Computed substitutions in a minibinder against bacterial 50S ribosomal protein L17

The target was the bacterial 50S ribosomal protein L17, and the binder was a 93-residue minibinder.

Target sequence: MNTHSGRKLSRPTGARISLLRNLTVSLFRHEQIKTTVPKAKELSRYADGVLALAKAKTLEKRRRVAAEVNDKDVRKKIYDVLVPRYQSRAGGCTRIHRLGNRAGDNAEMALIRLVQ

Starting binder sequence: DEEESLIEIKLIAFFVDLLQEYYGDIDSDSEEGKEIARKTSALRNRIIEKVMKKVEKLKGLSFEEKIEEGKKLVRELFEELIEEVEEEEEEEQ

Folding the sequences together gives this model.
Amino acid sequence: MNTHSGRKLSRPTGARISLLRNLTVSLFRHEQIKTTVPKAKELSRYADGVLALAKAKTLEKRRRVAAEVNDKDVRKKIYDVLVPRYQSRAGGCTRIHRLGNRAGDNAEMALIRLVQ
Amino acid sequence: DEEESLIEIKLIAFFVDLLQEYYGDIDSDSEEGKEIARKTSALRNRIIEKVMKKVEKLKGLSFEEKIEEGKKLVRELFEELIEEVEEEEEEEQ
Repeated sequence: MNTHSGRKLSRPTGARISLLRNLTVSLFRHEQIKTTVPKAKELSRYADGVLALAKAKTLEKRRRVAAEVNDKDVRKKIYDVLVPRYQSRAGGCTRIHRLGNRAGDNAEMALIRLVQ
Repeated sequence: DEEESLIEIKLIAFFVDLLQEYYGDIDSDSEEGKEIARKTSALRNRIIEKVMKKVEKLKGLSFEEKIEEGKKLVRELFEELIEEVEEEEEEEQ
């Protein structure tokens, strides 16, 4: 028996999540990126969450990390380099440095980088 | 181009390191940190633009060599010009 229901199928959330995932890959790969202050703050929280999952080292958490970071080389870096780097550190894994406003639209810009 | 953008970001990060040497480890969200960002942003833009133009003209250098040459130039210009930023702010007050 086949049924069809009228449901709202479009949602605006996928693009925002994809943006954060791409920024996270870029941040972990290059260890520093330039973006707006609001995006840098959102990315900081997101990146801390991914590293917290990776620190747990359970199979369930490894699967969640794989869902957030769809890049094999960056996943390897997370476990081989970033988790050891941050295992004993108090506080978050990033630091945000304000760069002043971008010309044109006056967006507040920031450098976000992984702490050493 | 992707290489050029990566070089630029590494040079911006180095500029931030030089600011931390000069002003100390200041919280970027504090009022002092916001003021430092405001008063040095024009200097940063000038230095990075000038250095990127010079680095783009270098041929035969690897990615890492371009970054190291760029950092030398950023430091030279920073040391030459940073005191002028402070002097201008004091006179305007």

Nothing here was measured: the structures are computed, and each effect on binding is a call based on how a structure prediction model scored the interface.

The first candidate changed the starting design by D29N + A37L. What was predicted to follow for binding was a severe impairment, and the starting design was kept as the running best. D29, in the loop between the binder's two helices, had formed salt bridges with the target's K41 and R98, while A37, on helix 2, had packed against R98. The model gave no reliable placement for either new side chain. Asparagine carries no charge, so the loss of both salt bridges may have contributed, but the pair cannot be separated here.

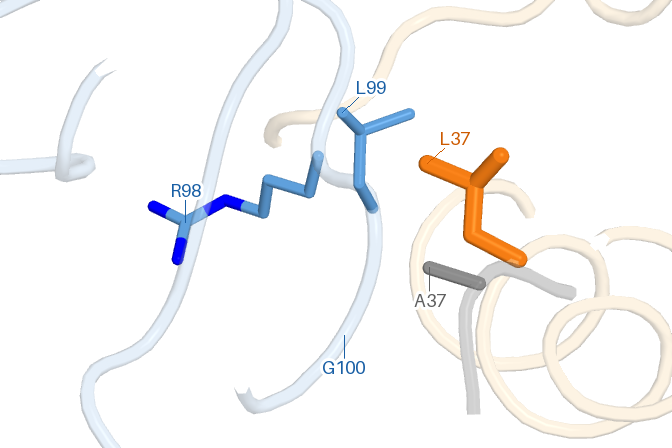
Close-up of A37L, with the old side chain in gray, the new one in orange and the target's R98, L99 and G100 in blue. In every panel, a dashed line is a polar contact in that particular model; the text counts only contacts that most of the models share.

The next candidate carried A13V, on helix 1. The predicted call was reduced binding, so the substitution was not carried forward. A13 had made only slight contact with the target's Q32, L111 and R113. V13 packed more fully against all three, and the binder's Q20 gained a hydrogen bond to R113. On contacts alone this looked like an improvement, and they do not explain the result.

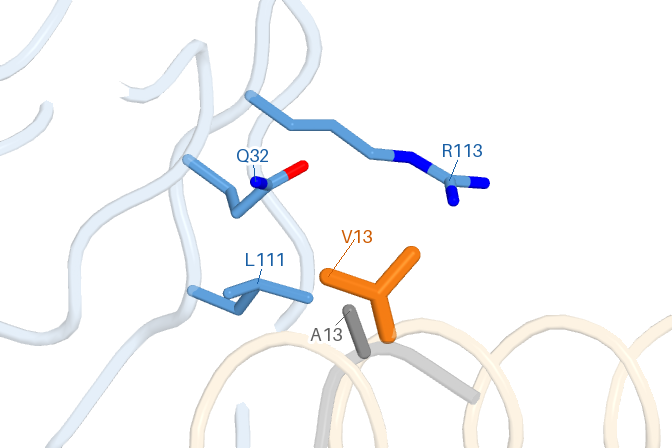
Close-up of A13V with the target's Q32, L111 and R113.

Given I12Q + A37L, the variant was expected to fall far short of the running best in binding the target, and the starting design stayed in place. I12, on helix 1, had packed against the target's L99, and A37 against R98. Neither replacement was placed with confidence, so there were no new contacts to interpret. Glutamine is polar and probably a poorer partner for a leucine than isoleucine is, though A37L was present too and the loss cannot be assigned to either.

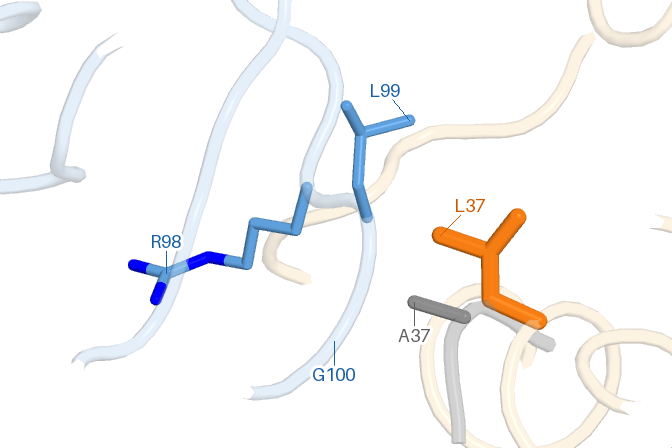
Close-up of A37L with the target's R98, L99 and G100.

After A37L alone, the binder was predicted to bind much more loosely, and the running best was unchanged. The larger side chain did reach further, packing on the target's L99 as well as R98. Elsewhere, the binder's I9 gained packing on I33, and the side chain of S28 gained a hydrogen bond to the backbone of I96. Against these gains, D29 lost its salt bridge with K41. The added bulk of leucine may have disturbed the fit between helix 2 and the target, at a cost greater than the new packing returned.

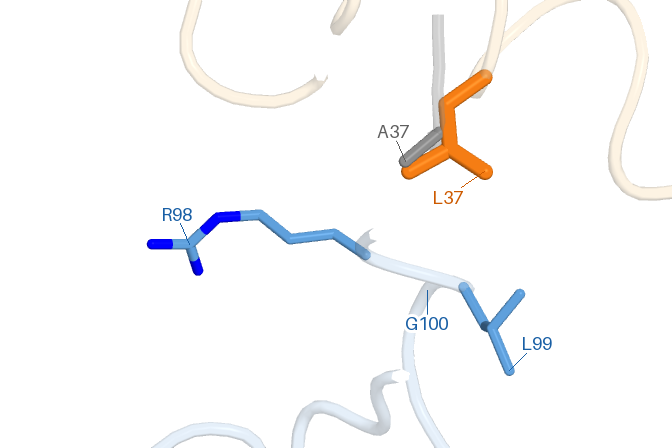
Close-up of A37L with the target's R98, L99 and G100.

The binder was then changed by Q20K + D25F. The prediction was a severe impairment of binding, and neither substitution was kept. Q20, on helix 1, had only grazed the target's R95 and H97, whereas D25, in the loop, had held a salt bridge with R95. The new side chains had no dependable placement. One plausible reading is electrostatic: the pair removed a negative charge and added a positive one near an arginine. Which substitution mattered more is unknown.

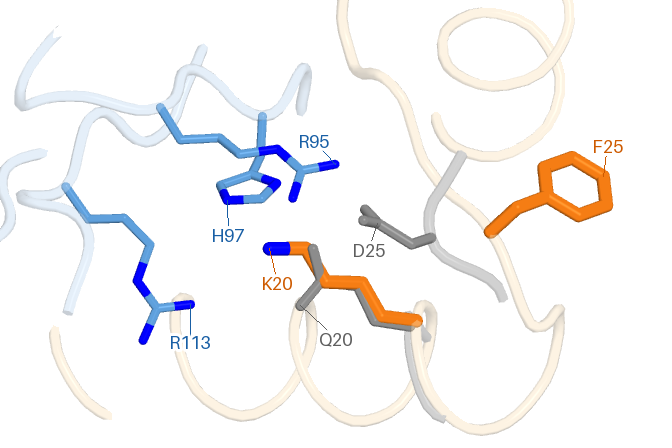
Close-up of Q20K and D25F, laid onto the earlier design's pose, with the target's R95, H97 and R113.

The predicted call for K34T, on helix 2, was reduced binding, and the running best remained the starting design. The binder's K34 sat near the target's R98, a pairing of like charges, yet it also packed against that residue. T34 removed the charge clash but kept only a marginal contact. The inference is that the packing supplied by the long lysine side chain was worth more than relief from the repulsion.

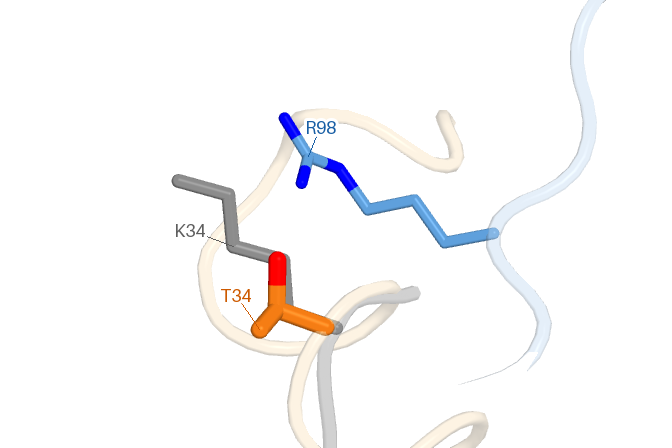
Close-up of K34T with the target's R98.

Given I9T + V16A, both on helix 1, the variant was expected to fall far short of the running best in binding the target, and it was set aside. I9 had packed on the target's Q32; T9 packed on Q32 and I33. V16 had packed on H97 and L111, and A16 kept only H97. The binder's E8 gained a salt bridge with the target's K34, while the side chain of S28 exchanged its hydrogen bond to the backbone of R98 for one to the backbone of I96. The loss of hydrophobic bulk at V16 is a likely contributor, but the two substitutions were not tested apart.

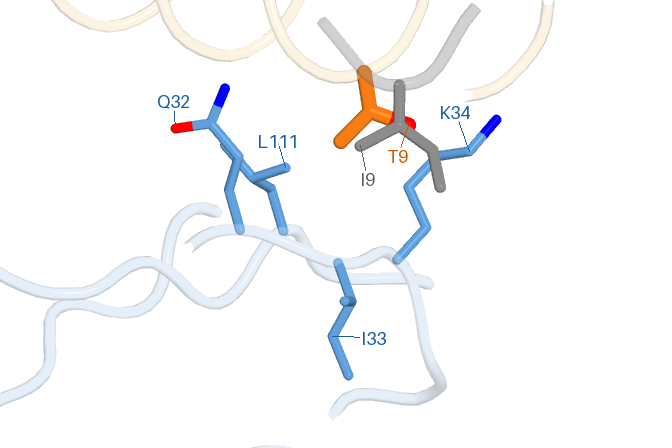
Close-up of I9T with the target's Q32, I33, K34 and L111.

After Q20I, the binder was predicted to bind more tightly, and this candidate became the running best, with I20 carried forward. The position lies on helix 1, where Q20 had made slight contact with the target's R95 and H97. I20 made slight contact with H97 only. The direct contacts therefore shrank, if anything, and they do not account for the predicted gain.

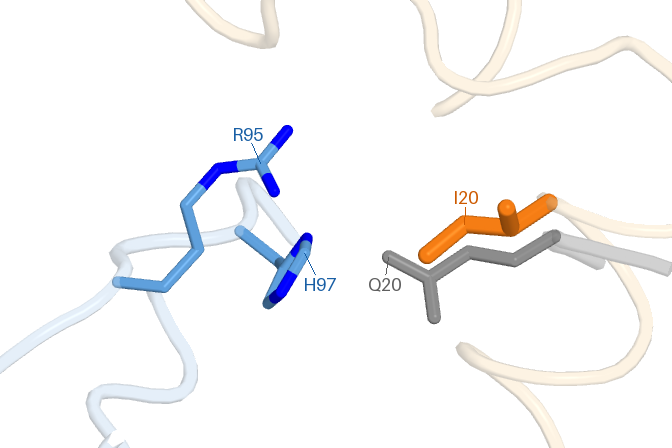
Close-up of Q20I with the target's R95 and H97.

The new running best was changed by I9V + R44L, on helices 1 and 2 respectively. What was predicted to follow for binding was an enhancement, and both substitutions were carried forward. I9 had packed on the target's Q32 and K34; V9 packed on Q32 and I33. R44 had packed on L99 and formed a side-chain hydrogen bond to its backbone, and L44 kept the packing without the hydrogen bond. The binder's I12 gained packing on the target's K34, while A37 lost its contact with L99. A leucine facing a leucine is a sound hydrophobic match, which may have offset the lost hydrogen bond, but the credit cannot be divided between the two changes.

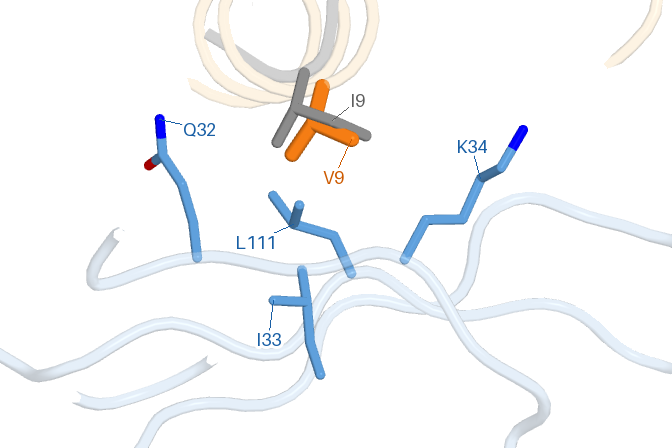
Close-up of I9V with the target's Q32, I33, K34 and L111.

The predicted call for S28W, in the loop, was reduced binding, and the running best stood. S28 had packed on the target's H97 and held two hydrogen bonds with R98, one from its own backbone and one from its side chain to the backbone of R98. W28 packed on both H97 and R98, gained a hydrogen bond to H97 and kept the one from its backbone. The side-chain bond to the backbone of R98 was gone, as was a hydrogen bond from the backbone of A13 to R113. A large aromatic group probably fitted this spot less well than the small serine, despite touching more of the target.

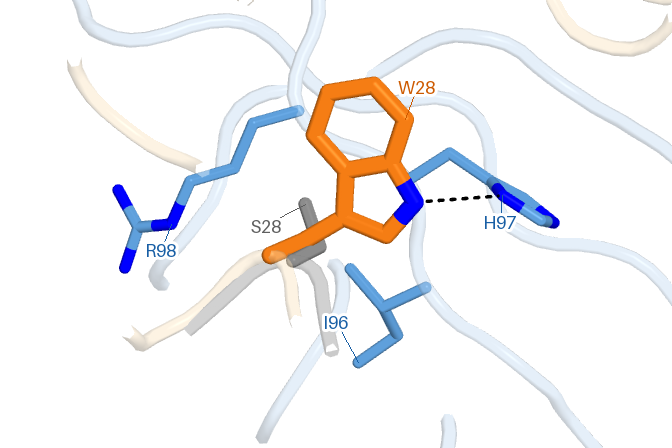
Close-up of S28W with the target's I96, H97 and R98.

Given K10Y + S28Y, the variant was expected to fall short of the running best in binding the target, and it was not adopted. K10, on helix 1, had lightly touched the target's H30 and Q32; Y10 touched only Q32. Y28 packed on H97 and R98 but lost both of the hydrogen bonds S28 had made with R98. Salt bridges from D25 to R95 and from D29 to K41 also disappeared, along with the backbone hydrogen bond from A13 to R113. The bulk of Y28 may have disturbed the loop that holds D25 and D29, although K10Y cannot be excluded as a contributor.

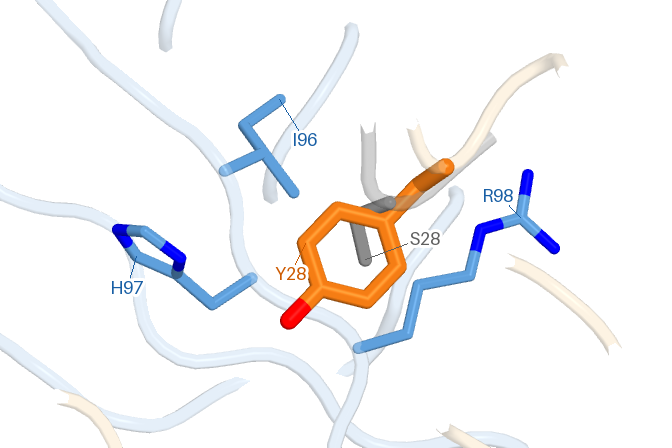
Close-up of S28Y with the target's I96, H97 and R98.

After I26E + K34D, the binder was predicted to bind far more loosely, and the running best was retained. The loop residue I26 had made slight contact with the target's R95, and E26 did the same. On helix 2, D34 replaced a like-charge contact with a salt bridge to R98, but it also came near the target's E108, another negative charge. Hydrogen bonds from A13 to R113 and from S28 to the backbone of R98 were lost. Repulsion from E108 may have undercut the new salt bridge, though the effect of I26E was not isolated.

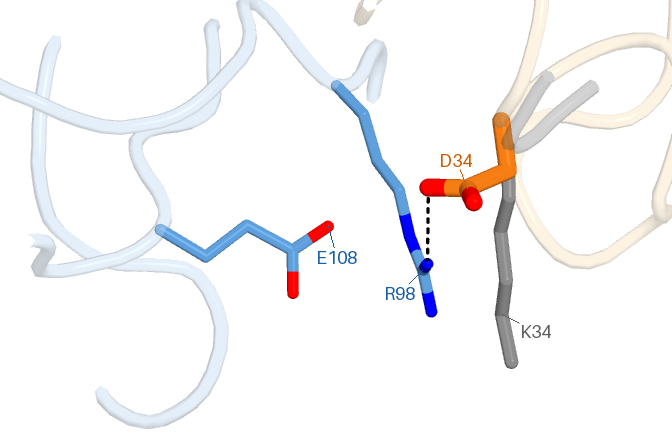
Close-up of K34D with the target's R98 and E108.

The binder was changed by A37L, now on the newer background. What was predicted to follow for binding was an impairment, and A37 was kept. L37 extended the packing from the target's R98 to L99 and G100. At the same time, S28 lost its packing on H97 and both hydrogen bonds with R98, gaining only packing on R98. As on the starting design, the extra bulk on helix 2 probably cost more in the surrounding fit than it gained locally.

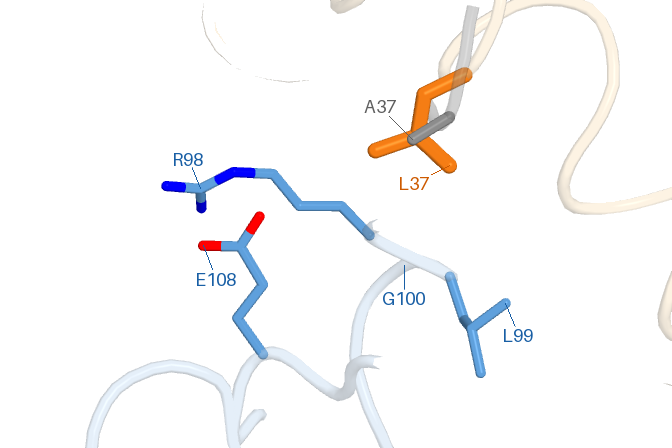
Close-up of A37L with the target's R98, L99, G100 and E108.

The predicted call for L6K + D17L, both on helix 1, was a large reduction in binding, and the candidate was dropped. K6 still packed on the target's H30, as L6 had. D17 had formed a salt bridge with R113, whereas L17 had no stable contact with the target. The binder's pose shifted, and A13 lost its backbone hydrogen bond to R113. Leucine cannot answer the charge of an arginine, so the lost salt bridge is a reasonable suspect, with L6K as a possible partner.

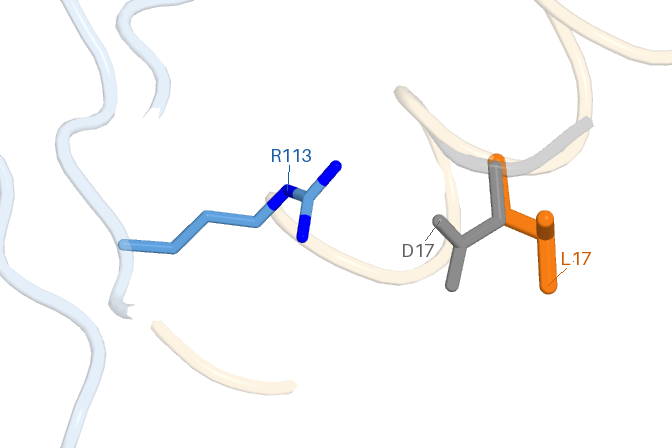
Close-up of D17L with the target's R113.

Given D27N + K34A, the variant was expected to fall short of the running best in binding the target, which remained unchanged. In the loop, D27 and N27 alike made only slight contact with the target's R95. On helix 2, A34 lost the packing that K34 had made on R98, and A13 again lost its hydrogen bond to R113. The short alanine probably could not replace the reach of lysine, though D27N may also have played a part.

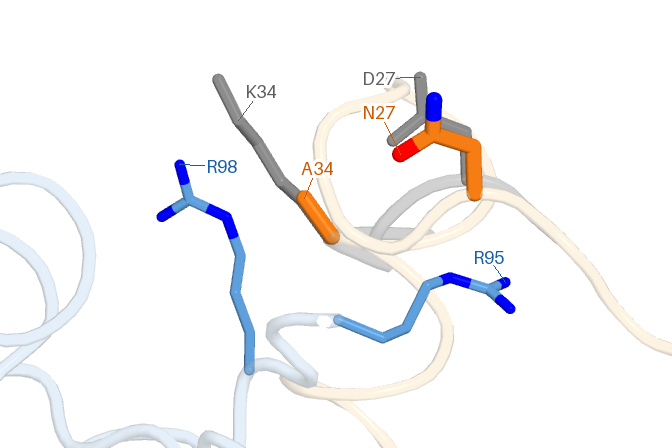
Close-up of K34A and D27N with the target's R95 and R98.

After L6E + S28Y, the binder was predicted to bind much more loosely, and neither substitution was retained. E6 still packed on the target's H30. Y28 packed on H97 and R98 but again lost both hydrogen bonds with R98. The salt bridges from D25 to R95 and from D29 to K41 were lost as well, as was the hydrogen bond from A13 to R113. The bulky tyrosine again offers a plausible cause for the losses around the loop, while the share due to L6E is unknown.

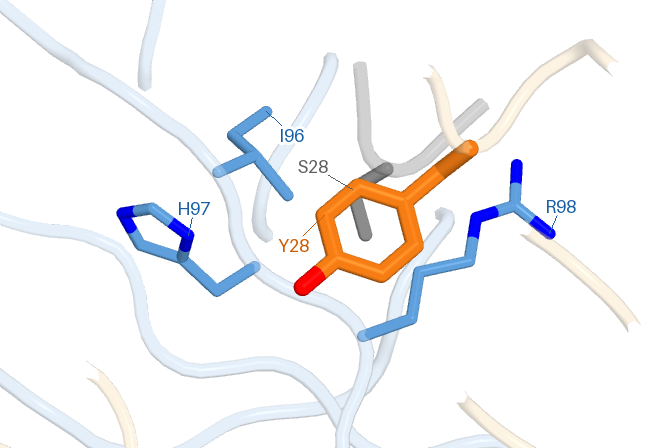
Close-up of S28Y with the target's I96, H97 and R98.

The overall best was therefore the starting design carrying I9V, Q20I and R44L, predicted to bind far better than the design it came from.

Final binder sequence: DEEESLIEVKLIAFFVDLLIEYYGDIDSDSEEGKEIARKTSALLNRIIEKVMKKVEKLKGLSFEEKIEEGKKLVRELFEELIEEVEEEEEEEQ

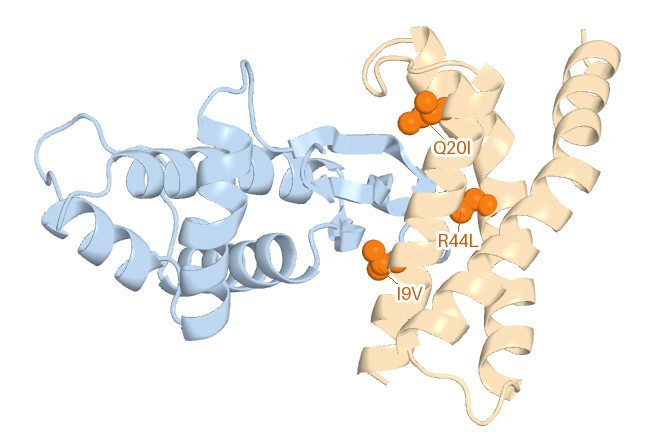
The whole final complex, with the target in pale blue, the binder in pale orange and the side chains that differ from the start as orange spheres.

For this target, the predictions favored a binder with a hydrophobic face on helix 1, acidic residues set against the target's basic ones, and a compact contact around R98. In the final model, L6, V9, I12 and V16 lined helix 1, packing on residues that included H30, I33, L99 and L111. These positions appear to need hydrophobic side chains of moderate size: polar or smaller replacements accompanied large predicted losses, but always beside a second substitution. A13 was best left small, since valine alone was predicted to weaken binding. Isoleucine was favored at position 20, for reasons the contacts did not reveal, and leucine at position 44 was acceptable opposite L99, at least together with V9.

Acidic side chains suited D17, opposite R113, D25, opposite R95, and D29, opposite K41 and R98. Removing any of these charges coincided with a large predicted loss, though never in isolation. E8 also paired with the target's K34 in the final model, but was not itself varied.

Around R98, the favored pattern was a small serine at position 28, a small alanine at position 37 and a long lysine at position 34. A37L was predicted to be worse on its own in two backgrounds, and S28W was predicted to be worse on its own, even though both larger side chains gained contacts. At position 34, threonine alone was predicted to be worse, and alanine and aspartate were predicted to be worse in company, so neither shortening the side chain nor reversing its charge was supported. By these predictions, the main things to avoid are added bulk at positions 28 and 37, loss of the acidic residues facing arginine and lysine, and judging a substitution only by the number of contacts it adds.